Designing a nanobody against an actinomycete DUF3263 protein

The target is a small DUF3263 domain-containing protein from Actinomycetes, possibly one domain of a longer chain. Its binding site consists of two helical stretches and the loop that joins them.

Target sequence: MTDRQILDLEALFWRTPGAKEDAIRGLGLDPVRYYQRLSQLLESETALSYNPVVVNRLRRIAGLDAVPRNVHLLDRLGVVPERP

The binder is a 125-residue nanobody, numbered sequentially along its chain rather than by an antibody scheme.

Starting sequence: QVQLVESGGGSVQAGGSLRLSCAASGNTDSLNLMGWFRQGPGKEREGVASIITPIDLKYYTDSVKGRFTISQDNAKNTIYLQMNSLKPEDTAMYFCAGGTQVSSGKLRASEYDYWGRGTQVTVSS

The two are predicted to dock like this:
Amino acid sequence: MTDRQILDLEALFWRTPGAKEDAIRGLGLDPVRYYQRLSQLLESETALSYNPVVVNRLRRIAGLDAVPRNVHLLDRLGVVPERP
Amino acid sequence: QVQLVESGGGSVQAGGSLRLSCAASGNTDSLNLMGWFRQGPGKEREGVASIITPIDLKYYTDSVKGRFTISQDNAKNTIYLQMNSLKPEDTAMYFCAGGTQVSSGKLRASEYDYWGRGTQVTVSS
Repeated sequence: MTDRQILDLEALFWRTPGAKEDAIRGLGLDPVRYYQRLSQLLESETALSYNPVVVNRLRRIAGLDAVPRNVHLLDRLGVVPERP
Repeated sequence: QVQLVESGGGSVQAGGSLRLSCAASGNTDSLNLMGWFRQGPGKEREGVASIITPIDLKYYTDSVKGRFTISQDNAKNTIYLQMNSLKPEDTAMYFCAGGTQVSSGKLRASEYDYWGRGTQVTVSS
């Protein structure tokens, strides 16, 4: 089982979360270990080189990029530091 | 959009083998699910085999497990169905199908967006 298989699976369009879990298990992977490894891969330069589109997208969703995604939207929703 | 063209059908005696091919053309980057379906005389169309192409994950209906093998050649945008130990009950029109999204119903016809015209397979006693 390789890191590439995880990234290739993440690049697919899954209609439902159940379909994705079925595919993870169909590849012989444990879903808990799958997501633990995926989390590590999102910080990996090797994974970024393999598929920059998928890794950058998942970093934004997970909040791992240098600039928080939707900072403007979060401000409009009142997600700002508490005032004294 | 996407065109699917089957080939390799024909007549064989029971116990024989055939290999079907399905070549995809057009906007094939979106084809993440491909499969083979069949429809026998007086029967409903049924899923035979499918493959999630980017991860090479394969599924089969129970009646063909151990006899049929789905495979792919990504460089040619082509899938294959190797049919061994053919039986008269395998006689059907075989259709290639393609889908853009993956769901739990990988052998259900409603999950596929594109269809070929079919190729006839006839297995005689």

All structures and binding effects here are computed, not measured, and may be mistaken.

At the start, the binder's CDR2 supplies nonpolar packing. Ile52 lies on target Leu12 and Trp14, Pro54 on Leu12, Ile55 on Asp8, Leu9, Leu12 and Leu27, and Leu57 on Ala23, Gly26 and Leu27. Asn32 of CDR1 also meets target Leu12. In CDR3, Val102 makes backbone hydrogen bonds with target Phe13 and Arg15 and rests on Trp14. Binder Gln101, Ser103 and Glu111 surround Arg15 with a hydrogen bond, packing and a salt bridge respectively, while Ser104 hydrogen-bonds to target Asp22. Each mutant is built on and compared with the best design so far, the incumbent.

The first mutant, Thr100Pro + Ser104Glu, is superior by the score. Thr100 has no stable contact, and proline only grazes target Phe13, though it may stiffen CDR3. Glu104 gives up serine's bond to target Asp22, but hydrogen-bonds to Thr16 and the Ala19 backbone and packs against Gly18 and Ala19. These gains may offset placing a negative charge near Asp22, although neither change is tested alone. Both go into the incumbent.

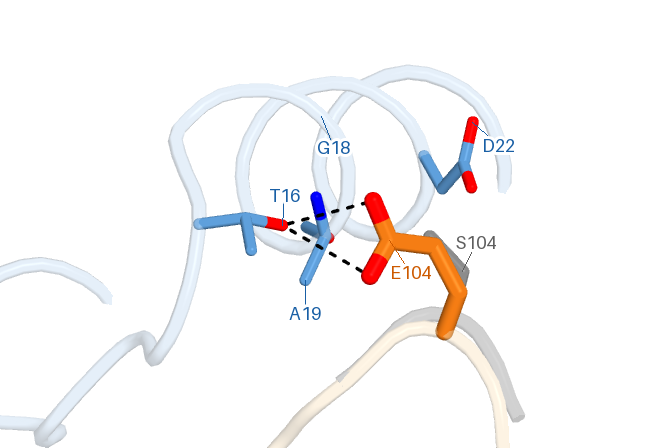
Ser104Glu beside target Thr16, Gly18, Ala19 and Asp22, with the old side chain gray, the new one orange and target residues blue. Each close-up shows one of several predicted models, with close polar atoms joined by dashes; the text counts only contacts that most of the models share.

For Pro54Ile in CDR2, the predicted effect is negative. Isoleucine keeps proline's contact with target Leu12 and adds Asp8. A branched hydrocarbon is a poor partner for a carboxylate, which may be why the extra contact does not pay. Pro54 stays.

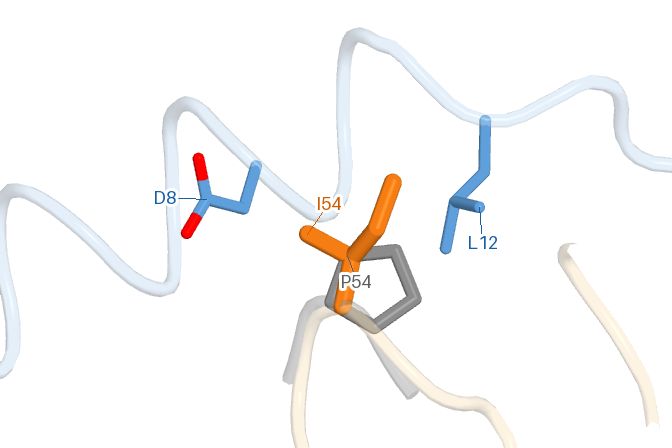
Pro54Ile with target Asp8 and Leu12.

Ile55Phe + Val102Trp is far inferior by the score. The model no longer places the binder reliably, so new contacts cannot be read. In the incumbent, Ile55 lies against target Asp8, Leu9 and Leu12, and Val102 sits where the two backbones pair. An aromatic ring could crowd either spot, and both changes are dropped.

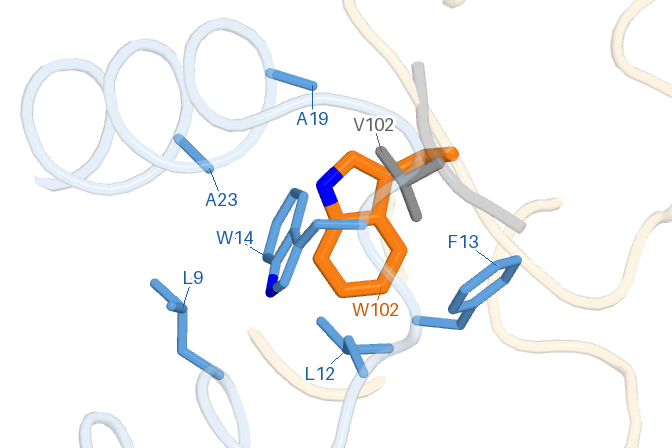
Val102Trp laid onto the earlier design's pose, with target Leu9, Leu12, Phe13, Trp14, Ala19 and Ala23.

Asn32Val + Leu57Thr has a strongly negative predicted effect, and its binding position is uncertain. Valine puts a branched side chain where asparagine meets target Leu12. Threonine is shorter and more polar than leucine and plausibly covers target Ala23, Gly26 and Leu27 less well. The two effects cannot be separated.

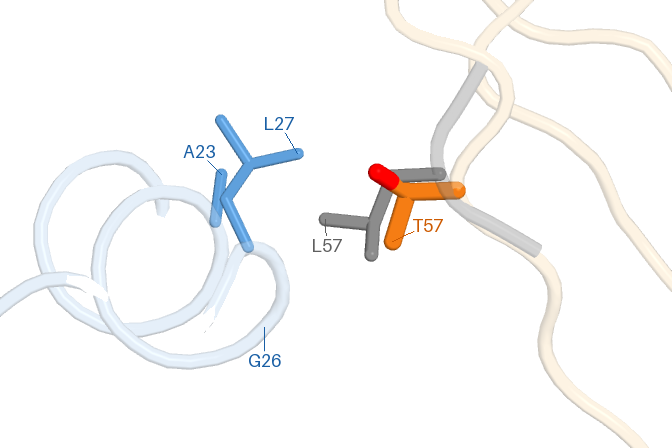
Leu57Thr with target Ala23, Gly26 and Leu27.

On its own, Ile52Trp is far inferior by the score. Isoleucine fits against target Leu12 and Trp14, whereas the tryptophan mutant finds no dependable arrangement. Both residues are hydrophobic, so the likely trouble is that the indole ring needs more room than this spot offers.

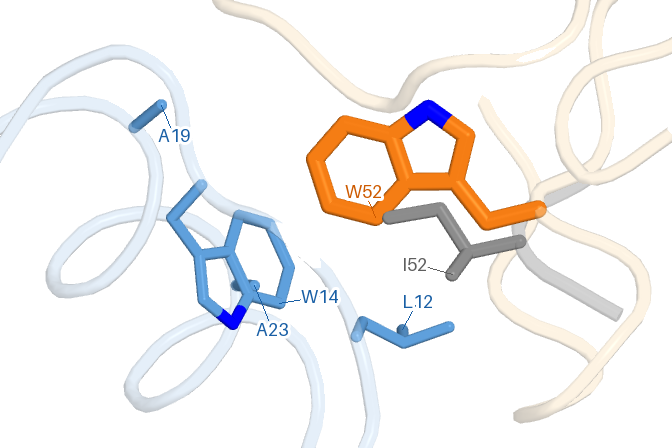
Ile52Trp with target Leu12, Trp14, Ala19 and Ala23.

With Gln101Asn + Glu111Met, the predicted effect is negative. The shorter Asn101 still lies against target Phe13 and Arg15 but lacks glutamine's hydrogen bond to the arginine. Neutral Met111 forfeits the salt bridge and makes no lasting contact, and binder Ile52 also loses touch with target Leu12. Stripping polar partners from Arg15 is the likeliest cost. The incumbent stands.

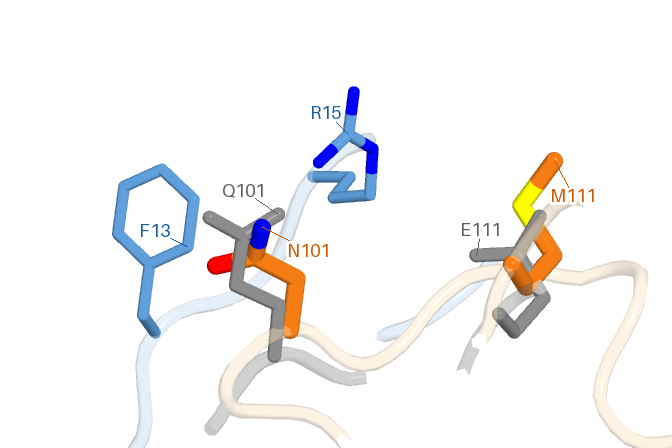
Gln101Asn + Glu111Met with target Phe13 and Arg15.

Tyr59Leu is inferior by the score, and the modelled complex becomes unreliable. The tyrosine only brushes target Ala23, so the contacts do not explain this. It may help support CDR2 from within the nanobody.

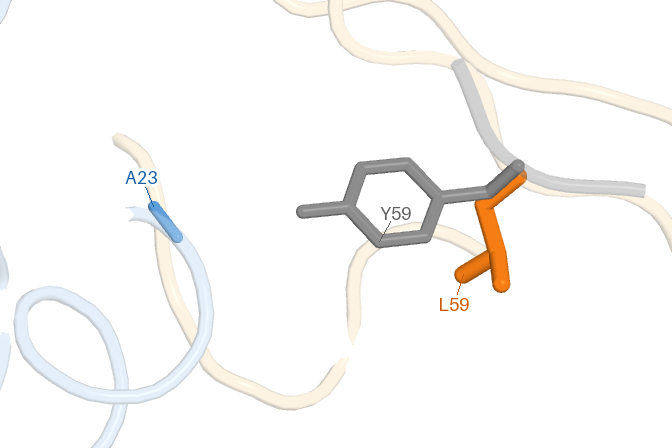
Tyr59Leu with target Ala23.

The predicted effect of Ile55Trp + Glu104His is strongly negative, with no trustworthy binding geometry. Tryptophan is much bulkier than the isoleucine lying on target Asp8, Leu9 and Leu12. Histidine removes the like charge near target Asp22, but may not reproduce glutamate's hydrogen bonds to Thr16 and Ala19. Either change could be responsible.

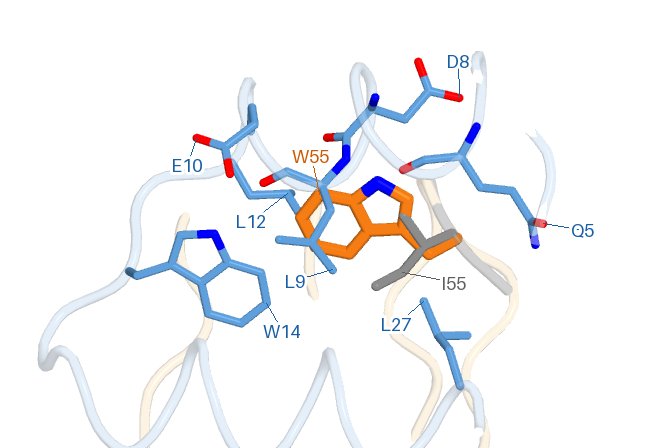
Ile55Trp laid onto the earlier design's pose, with target Gln5, Asp8, Leu9, Glu10, Leu12, Trp14 and Leu27.

Ile55Trp + Glu111Ile is far inferior by the score and cannot be placed with confidence. Isoleucine at 111 has no charge to pair with target Arg15. Every aromatic at binder position 55 has now accompanied a large drop, which suggests limited space, though each comes with a second change.

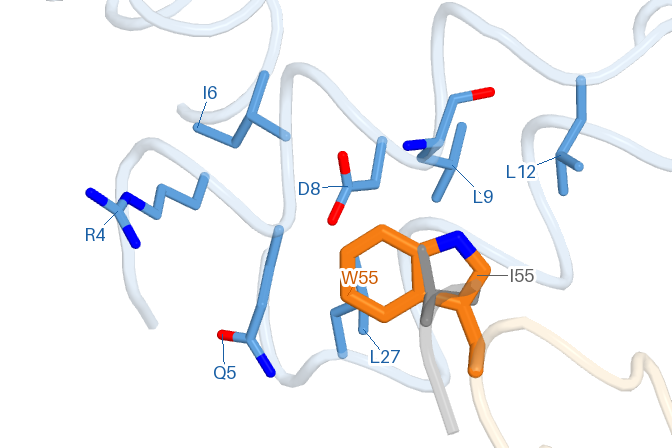
Ile55Trp with target Arg4, Gln5, Ile6, Asp8, Leu9, Leu12 and Leu27.

For Asn32Phe + Glu104Leu, the predicted effect is negative and the docking is doubtful. Phenylalanine adds bulk at the binder position beside target Leu12, and leucine's side chain cannot form glutamate's hydrogen bonds to Thr16 and Ala19. Making both positions greasier brings no benefit, so the incumbent is unchanged.

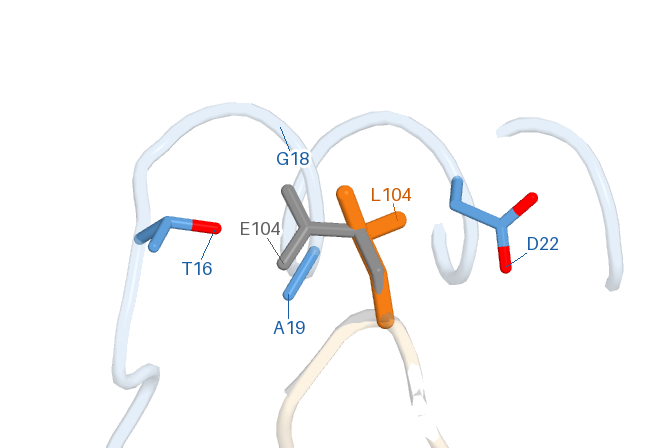
Glu104Leu with target Thr16, Gly18, Ala19 and Asp22.

Pro54Val + Tyr59Glu is inferior by the score. Valine touches target Asp8 as well as Leu12, just as isoleucine does, and Glu59 loses tyrosine's faint contact with target Ala23. The result echoes the single changes at both positions, so each may contribute.

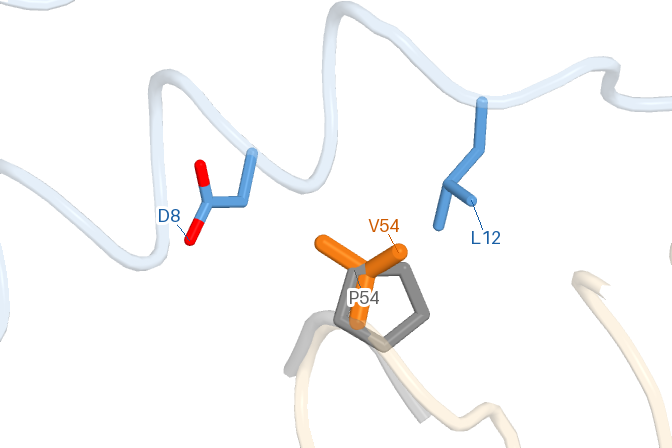
Pro54Val with target Asp8 and Leu12.

Leu57Met has a strongly negative predicted effect, leaving no well-defined complex. Methionine is about as large as leucine and also nonpolar, but it is unbranched and more flexible. The shallow surface of target Ala23, Gly26 and Leu27 therefore seems to select for leucine's shape as well as its hydrophobicity.

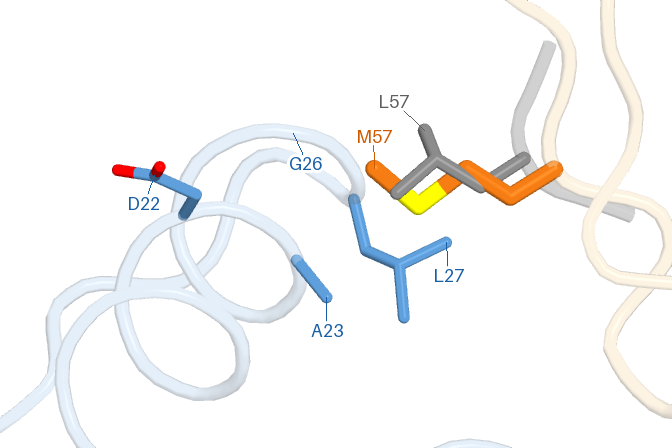
Leu57Met with target Asp22, Ala23, Gly26 and Leu27.

By the score, Leu57Arg + Glu111Arg is far inferior, and the binder's placement is again unresolved. Arg57 brings a long, charged side chain to leucine's nonpolar patch. Arg111 replaces the salt bridge to target Arg15 with a charge that would be expected to repel it. Neither is kept.

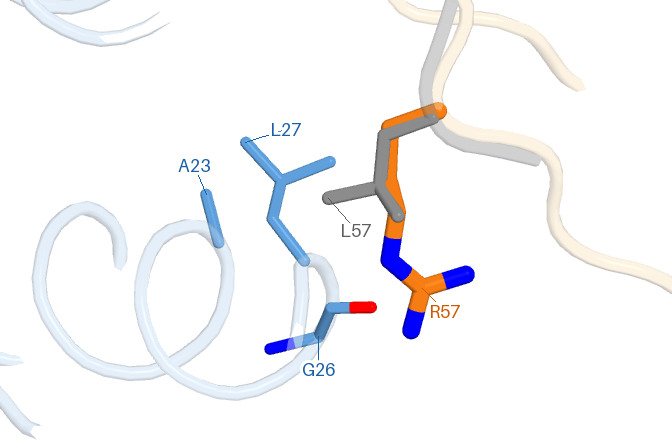
Leu57Arg with target Ala23, Gly26 and Leu27.

The predicted effect of Asn32Gly + Gly99Asp is positive. Gly32 retains only a trace of asparagine's contact with target Leu12. Asp99, at a position with no stable contact before, forms a salt bridge to target Arg15. Elsewhere, binder Lys106 gains a salt bridge to target Asp22, while binder Glu104 loses its hydrogen bond to Thr16. The added charge pairing is a plausible source of the gain, but glycine could also help by freeing space. Both changes join the incumbent.

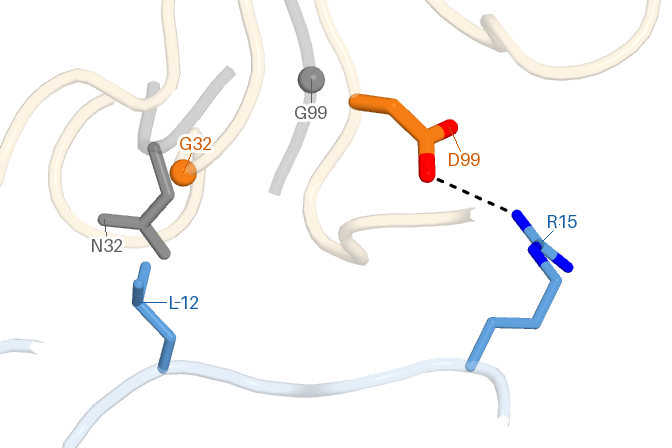
Asn32Gly + Gly99Asp with target Leu12 and Arg15.

Pro54Lys is superior by the score and is carried forward. Lysine keeps the contact with target Leu12 and extends it to Ala11, whereas isoleucine and valine, tried on the previous incumbent, meet Asp8. Its long, unbranched stem may simply lie better along this edge. A positive charge could also suit the nearby Asp8, although no salt bridge appears.

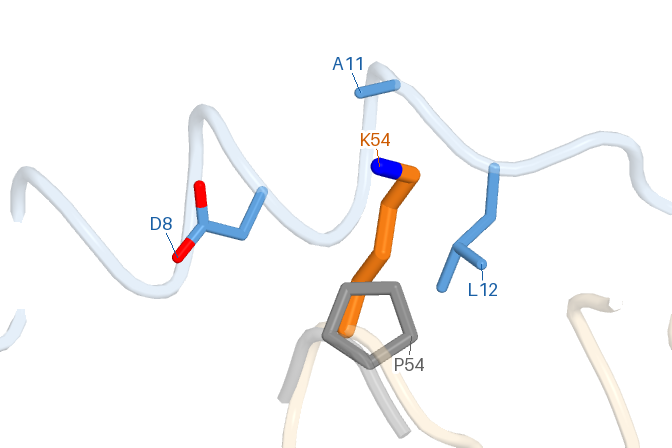
Pro54Lys with target Asp8, Ala11 and Leu12.

Ile55Lys + Ser103Gly is far inferior by the score and yields no credible pose. Lysine puts a charge where isoleucine packs against target Leu9, Leu12 and Leu27 as well as Asp8. Glycine removes the side chain resting on target Arg15 and may loosen CDR3. Either could account for the drop, and both are discarded.

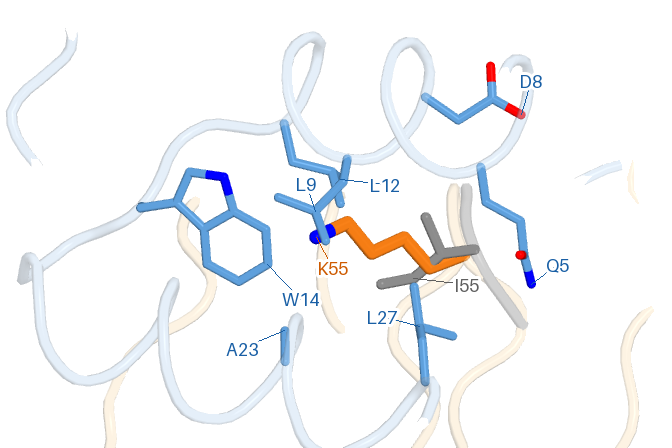
Ile55Lys laid onto the earlier design's pose, with target Gln5, Asp8, Leu9, Leu12, Trp14, Ala23 and Leu27.

The best design overall is Asn32Gly + Pro54Lys + Gly99Asp + Thr100Pro + Ser104Glu. It is far superior to the start by the score, and its interface is predicted with confidence. The bridge from binder Lys106 to target Asp22 is not among its final contacts.

Final sequence: QVQLVESGGGSVQAGGSLRLSCAASGNTDSLGLMGWFRQGPGKEREGVASIITKIDLKYYTDSVKGRFTISQDNAKNTIYLQMNSLKPEDTAMYFCAGDPQVSEGKLRASEYDYWGRGTQVTVSS

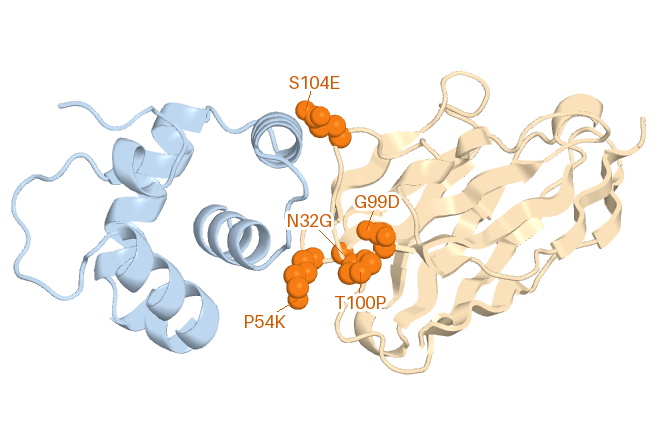
The whole final complex, with the target pale blue, the binder pale orange and side chains that differ from the start as orange spheres.

For this target, the predictions favor closely fitted aliphatic side chains on the nonpolar surface: binder Ile52 on Leu12 and Trp14, Ile55 among Leu9, Leu12 and Leu27, and Leu57 over Ala23, Gly26 and Leu27. At the target's loop, they favor Val102 pairing backbones with Phe13 and Arg15, and a polar, acidic cluster around Arg15 made of binder Asp99, Gln101, Ser103 and Glu111. At the edges, they favor binder Lys54 along target Ala11 and Leu12, and accommodate Gly32, Pro100 and Glu104, the last despite its closeness to target Asp22.

The predictions argue against tryptophan at binder position 52, isoleucine or valine at 54, and replacing Leu57 or Tyr59. With less certainty, because these changes come only in pairs, they also discourage aromatics at 32, 55 or 102, charge at 55, and giving up the acid at 111.